# Side-chain swaps in a minibinder against a MerR family regulator

The target is a MerR family transcriptional regulator from Gammaproteobacteria.

Target sequence: MNITVKTLTGTVLDDRVHLSLEEVCEACSVRTDWVVDLVNEGILEPSGDRRTEWKFSGSVLSRVQVARRLQSDLGINLAGIALAIDLLEEIEKMRCRLRGAHRESLNPEWPHR

Starting binder: GIRVYAFNLDTGELYEDNEALQEIAEAFREDPEKMLRLALEEALRISGGNPDDSVVFIFVFDDGSKFILPFTSKDIAKELRKRLAEQ

Folding the sequences together gives this model.
């Protein structure tokens, strides 16, 4: 499994592009109804009121890829994938705070979760 | 103009404004087969030879429309076999 924890906390692509539902599906080579399931499970949080108006930030592409690999490699359902992604993101936040950024951002305390 | 981004879906690395991407953008206008060859070569480089990585190219046009060209490891291997078969 080639998943880096860094990909779950965001991507630099967020500042460059916003994607429609179809564009996300094309970029990640996944089915539309599966991406809709990810939204319904809370794994993805697009802006917009309706599926046809959904706009996804670029960071979505990494989350979709991670979700696909977790399903493919581990065979767990979407609820399990959502939990796994939440845990991986918490791990990345902790790792980031422990690396050379601790003096600048975490001096008084660790984040409250 | 055409702005081209390359993104490794598995590492989260974004590539922009380099010679390879400029060449891909130029080929998109003039020679789609050459563009595909250049994009595949760049995807292989960006993947670092990792067969599990996926790379996507996002072409953004002046009117805001996009063209999306994904390469998964499966697509990369299939394309390489196809090109070898054409020798």

Nothing here is measured: every structure and every effect on binding is a model's prediction.

## 1. E16V and P70E

With E16V and P70E adopted, the binder is predicted to bind far more loosely, and its pose becomes uncertain. Valine cannot keep the salt bridge from binder loop residue Glu16 to target Arg16. Binder Pro70 grazes target Glu26, Ala27 and Ser29, so a glutamate there could also meet charge repulsion. Either swap may be responsible.

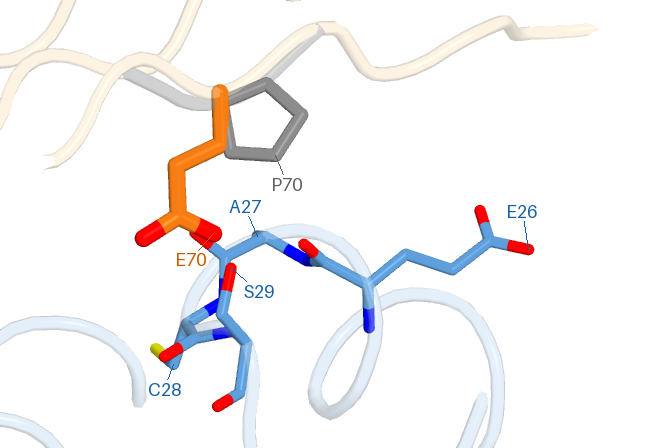
P70E laid onto the earlier pose, with the old side chain gray, the new one orange and target Glu26, Ala27, Cys28 and Ser29 blue. Only one of the repeated predictions is pictured each time, with dashes for its possible hydrogen bonds; only those that persist from model to model count as bonds in the text.

## 2. L9S and P70D

L9S with P70D yields a much weaker predicted grip than the working design's, with no reliable pose. Binder Leu9 reaches from a loop to target Cys28, Leu61 and Gln65. Serine offers little of that nonpolar bulk, while aspartate puts another acid near target Glu26.

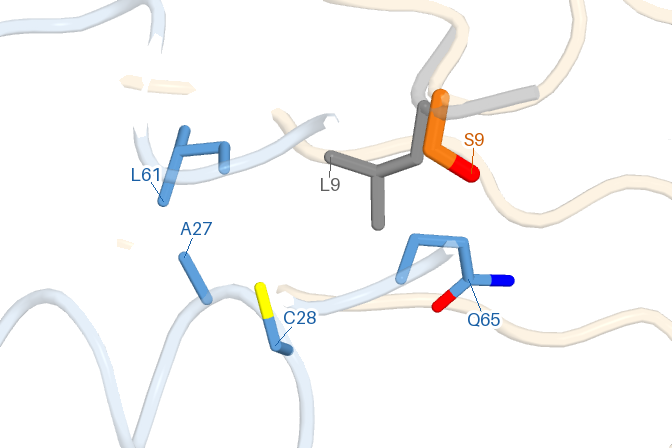
L9S laid onto the earlier pose, beside target Ala27, Cys28, Leu61 and Gln65.

## 3. L9M and I68E

Predicted affinity after L9M and I68E stands below the working design's, and the placement is doubtful. Methionine keeps position 9 hydrophobic. The harsher change looks to be on the binder's fourth strand, where Ile68 lies against target Glu23, Glu26 and Ala27 and a glutamate would face two acids. The effects cannot be separated.

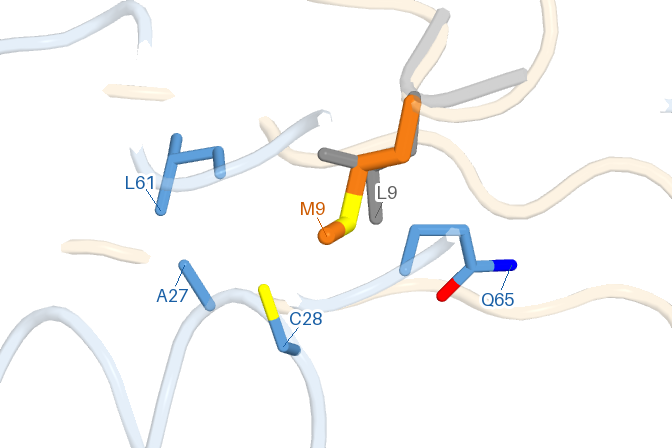
L9M laid onto the earlier pose, near target Ala27, Cys28, Leu61 and Gln65.

## 4. V56A

Once V56A is introduced, the model expects a weaker binder and cannot place it with confidence. Val56, on the binder's third strand, rests against target Ala27. Removing two methyl groups probably loosens that fit, and alanine also favors strands less than valine does.

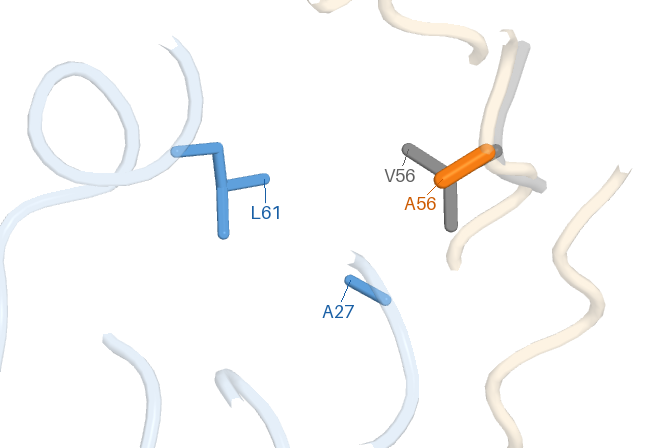
V56A with target Ala27 and Leu61.

## 5. L9F and V60A

As a result of L9F and V60A, much predicted affinity is lost, along with a dependable pose. A rigid ring may not fit where binder Leu9 sits against target Cys28 and Leu61. Binder Val60 only brushes target Val17, but shortening it could disturb the binder's own sheet.

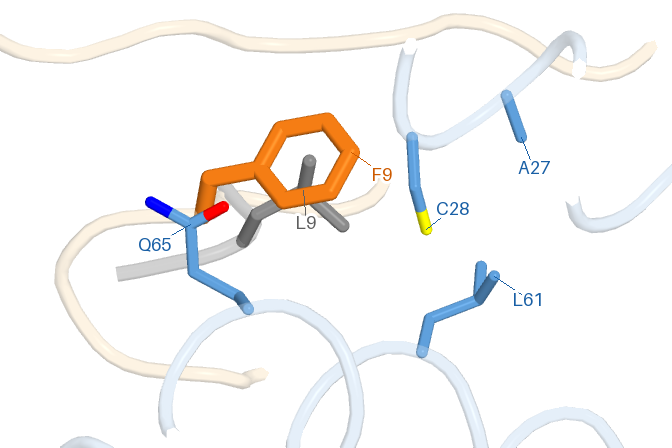
L9F beside target Ala27, Cys28, Leu61 and Gln65.

## 6. K66Q

Introducing K66Q sharply lowers predicted affinity and leaves the pose unresolved. From the fourth strand, binder Lys66 lies along target Val17, Leu19 and Glu23, hydrogen-bonds to the His18 backbone and forms a salt bridge with Glu23. Glutamine can still donate hydrogen bonds, so lysine's charge and reach are probably what matter.

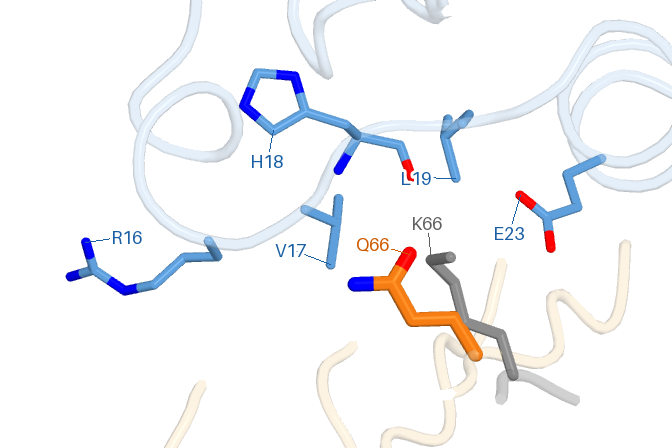
K66Q laid onto the earlier pose, with target Arg16, Val17, His18, Leu19 and Glu23.

## 7. P70W

With P70W adopted, the binder is modelled as binding far more loosely, in no well-defined position. Binder Pro70's light contact with target Glu26, Ala27 and Ser29 hardly explains this. Since the mutants with acids here also fare badly, proline's compact shape or its restraint on the fourth strand may matter.

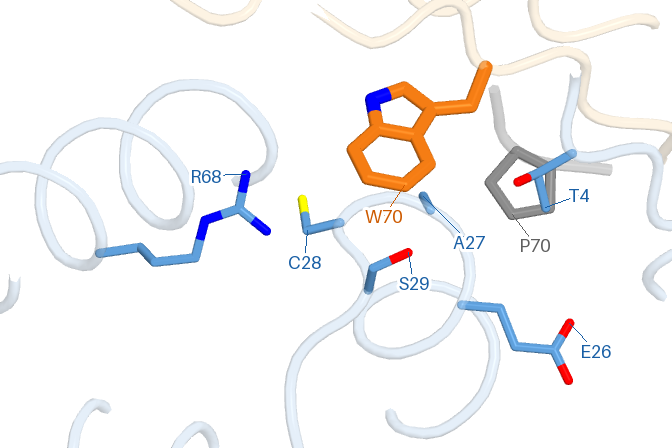
P70W among target Thr4, Glu26, Ala27, Cys28, Ser29 and Arg68.

## 8. L9Q and P70E

L9Q with P70E gives a far weaker computed grip and no trustworthy pose. Glutamine brings a polar amide to the site binder Leu9 fills beside target Cys28 and Leu61, and the proline is lost again. Leucine looks well suited, although none of these mutants changes it alone.

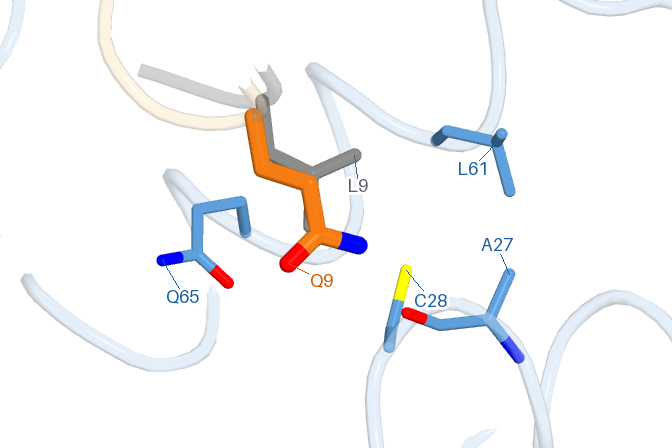
L9Q laid onto the earlier pose, next to target Ala27, Cys28, Leu61 and Gln65.

## 9. Y5Q and E16D

Predicted affinity after Y5Q and E16D falls far below the working design's, and the docking is uncertain. Tyr5, on the binder's first strand, covers target Arg16 and Val17 with a ring that glutamine lacks. Aspartate keeps binder Glu16's charge but may be too short to pair well with Arg16. Both swaps could weaken the same patch.

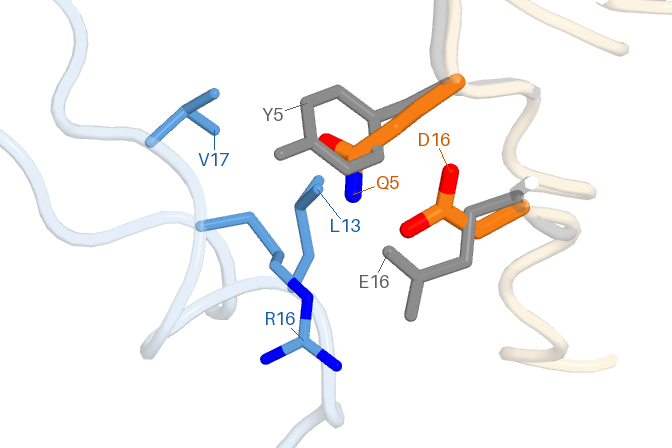
Y5Q and E16D laid onto the earlier pose, with target Leu13, Arg16 and Val17.

## 10. L14T and E42V

Once L14T and E42V are introduced, the model expects a tighter binder, in a shifted pose. On the binder's second strand, Leu14 touches target Val12 and Leu13, whereas threonine keeps only Leu13. On its second helix, Glu42 has no stable contact, but valine meets target Ile3. Binder Tyr15 also gains target Val5, and binder Arg45 gains Ile3.

The new nonpolar contacts may help, as may threonine's preference for strands, but neither swap is isolated. Both enter the working design.

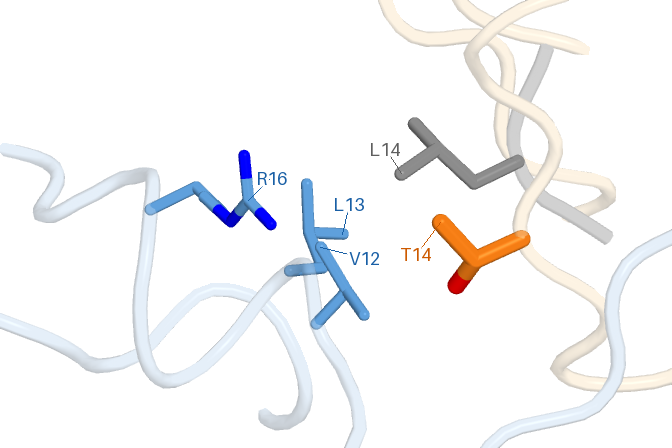
L14T with target Val12, Leu13 and Arg16.

## 11. F7M and E13A

As a result of F7M and E13A, predicted affinity is gained. Binder Phe7, on the first strand, contacts target Leu13, Leu61 and Ser62, while methionine retains just Leu13. Binder Glu13 has no lasting partner, and alanine skims target Leu8. Nearby, binder Thr14 gains a backbone-to-backbone hydrogen bond with Leu8, and binder Tyr15 meets target Thr7.

Together, the swaps may let this target segment settle against the second strand. Both are carried forward.

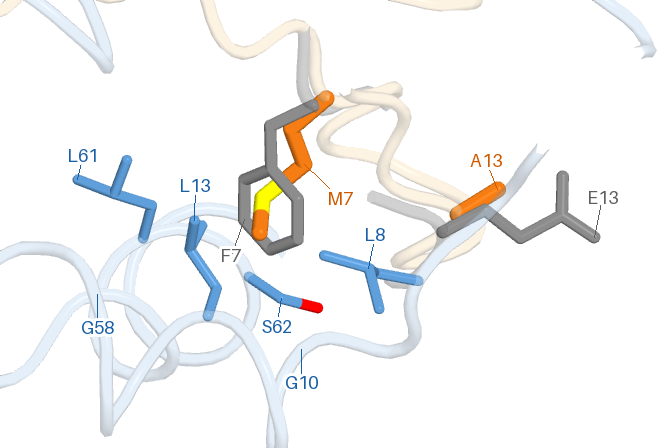
F7M and E13A with target Leu8, Gly10, Leu13, Gly58, Leu61 and Ser62.

## 12. A20E

Introducing A20E raises predicted affinity, and the pose shifts again. Ala20, on the binder's first helix, only grazes target Met1 and Asn2. Glutamate instead lies against target Trp110 and hydrogen-bonds to it, plausibly through the indole NH.

The binder's second strand changes partners too. Ala13 meets target Pro108, Tyr15 meets Trp110, and the Thr14 backbone hydrogen-bonds to Asn107. The Thr14 bond to target Leu8 goes, as do the contacts of Tyr15 with Thr7 and Glu16 with Leu8. The gain apparently comes from engaging the target's C-terminal tail, and A20E joins the working design.

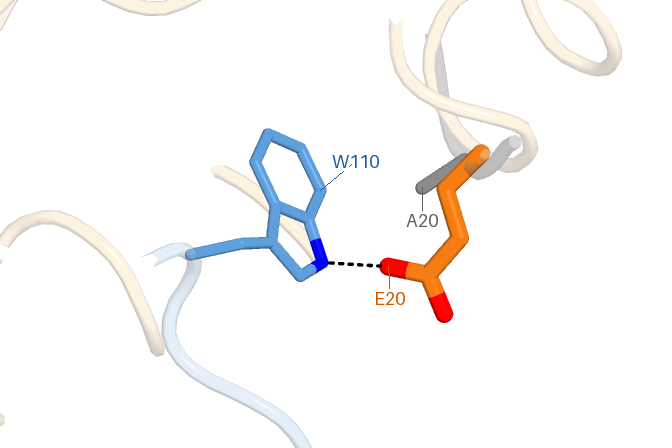
A20E with target Trp110, the old binder laid onto the new pose.

## 13. N18E

With N18E adopted, predicted binding is far looser. Binder loop residue Asn18 sits against target Trp110, while glutamate finds no consistent partner. The tail contacts of binder Ala13, Thr14 and Tyr15 vanish too. A longer, charged side chain here seems to dislodge the tryptophan, and the neighboring tail with it.

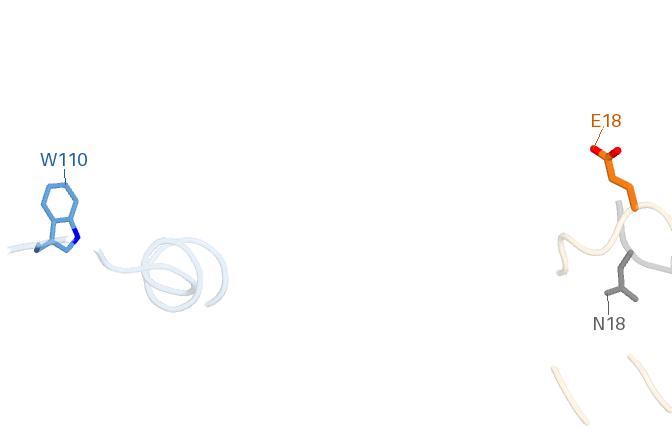
N18E with target Trp110.

## 14. N18E and L36R

N18E with L36R yields a weaker predicted grip than the working design's. Binder position 18 again loses target Trp110, and the second strand loses the same tail contacts. Position 36, on the binder's second helix, has no persistent target contact as leucine or arginine, so the contacts do not explain why the drop is milder than with N18E alone.

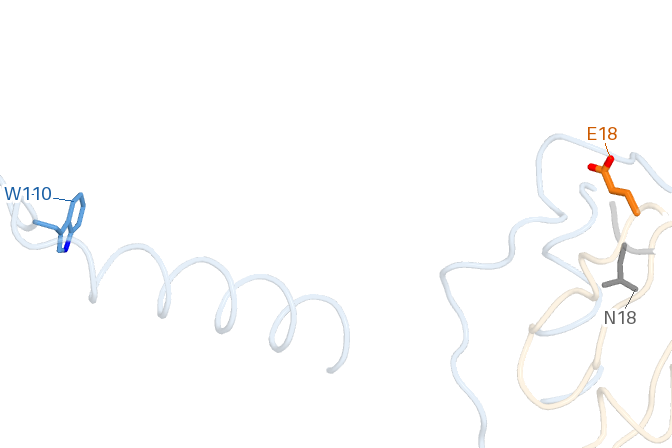
N18E near target Trp110.

## 15. N18E and V56A

Predicted affinity after N18E and V56A stands far below the working design's. Binder Ala56 still reaches target Ala27, so the earlier V56A penalty need not mean that contact disappears. Binder positions 13, 14, 15 and 18 lose their hold on the tail, and N18E alone suffices to explain that.

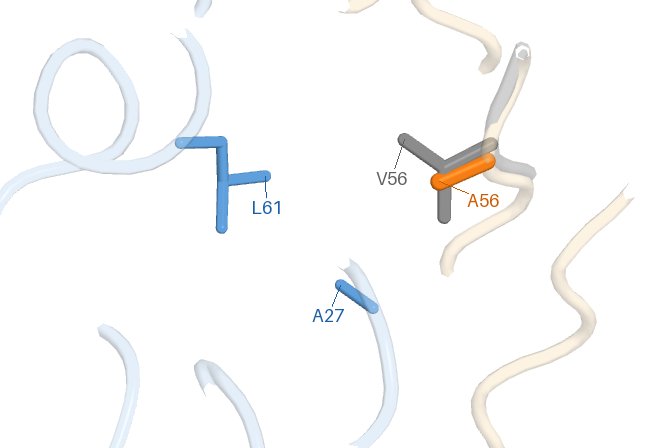
V56A beside target Ala27 and Leu61.

## 16. N18E and K82R

Once N18E and K82R are introduced, the model expects a much weaker binder. Position 82, on the binder's third helix, makes no regular target contact with either basic side chain. The familiar losses at target Asn107, Pro108 and Trp110 again point to N18E.

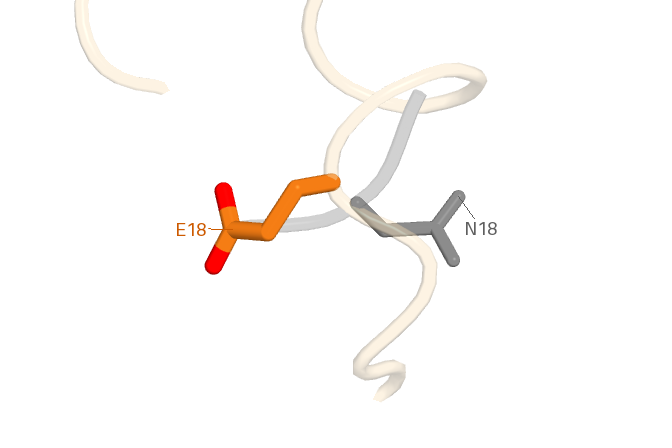
N18E with the old binder laid onto the new pose, and no target residue close enough to draw.

## What this target wants from a binder

The best design is mutant 12, carrying F7M, E13A, L14T, A20E and E42V. It is predicted to bind far more tightly than the starting binder, with a confidently modelled interface.

Final binder: GIRVYAMNLDTGATYEDNEELQEIAEAFREDPEKMLRLALEVALRISGGNPDDSVVFIFVFDDGSKFILPFTSKDIAKELRKRLAEQ

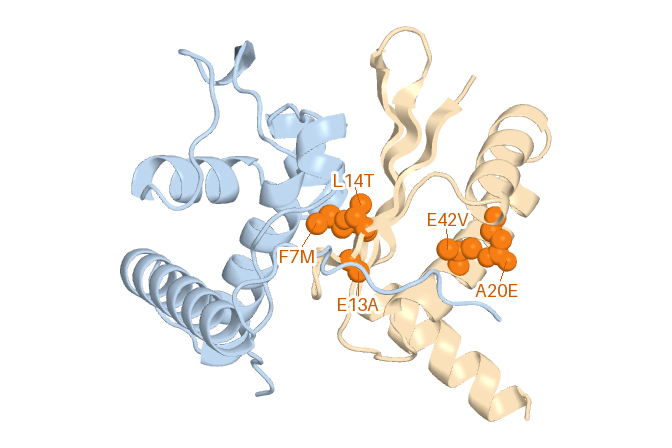
The final complex, with the target pale blue, the binder pale orange and side chains that differ from the start as orange spheres.

The predictions favor a largely hydrophobic sheet face. Binder Tyr5, Met7 and Leu9 cover target Leu13, Val17, Cys28 and Leu61, while the branched Val56, Ile58 and Ile68 meet Val17 and Ala27. Complementary charges border this face: binder Lys66 pairs with target Glu23, Glu16 with Arg16, Asp10 with Arg69 and Asp53 with Lys6. Of these pairs, only Lys66 is tested by a single swap.

They also favor a cradle for the target's tail. Trp110 is surrounded by the binder's aromatic Tyr15, small neutral Asn18, hydrogen-bonding Glu20 and nonpolar Leu21 and Val42. Binder Ala13 meets Pro108, the Thr14 backbone bonds to Asn107, and Arg45 and Ile46 meet Pro111.

The clearest swaps to avoid are glutamate at binder position 18, glutamine at 66, tryptophan at 70 and alanine at 56. On the weaker evidence of paired swaps, the predictions also favor keeping Tyr5, Leu9 and Glu16, and keeping acids out of positions 68 and 70, near the target's own glutamates.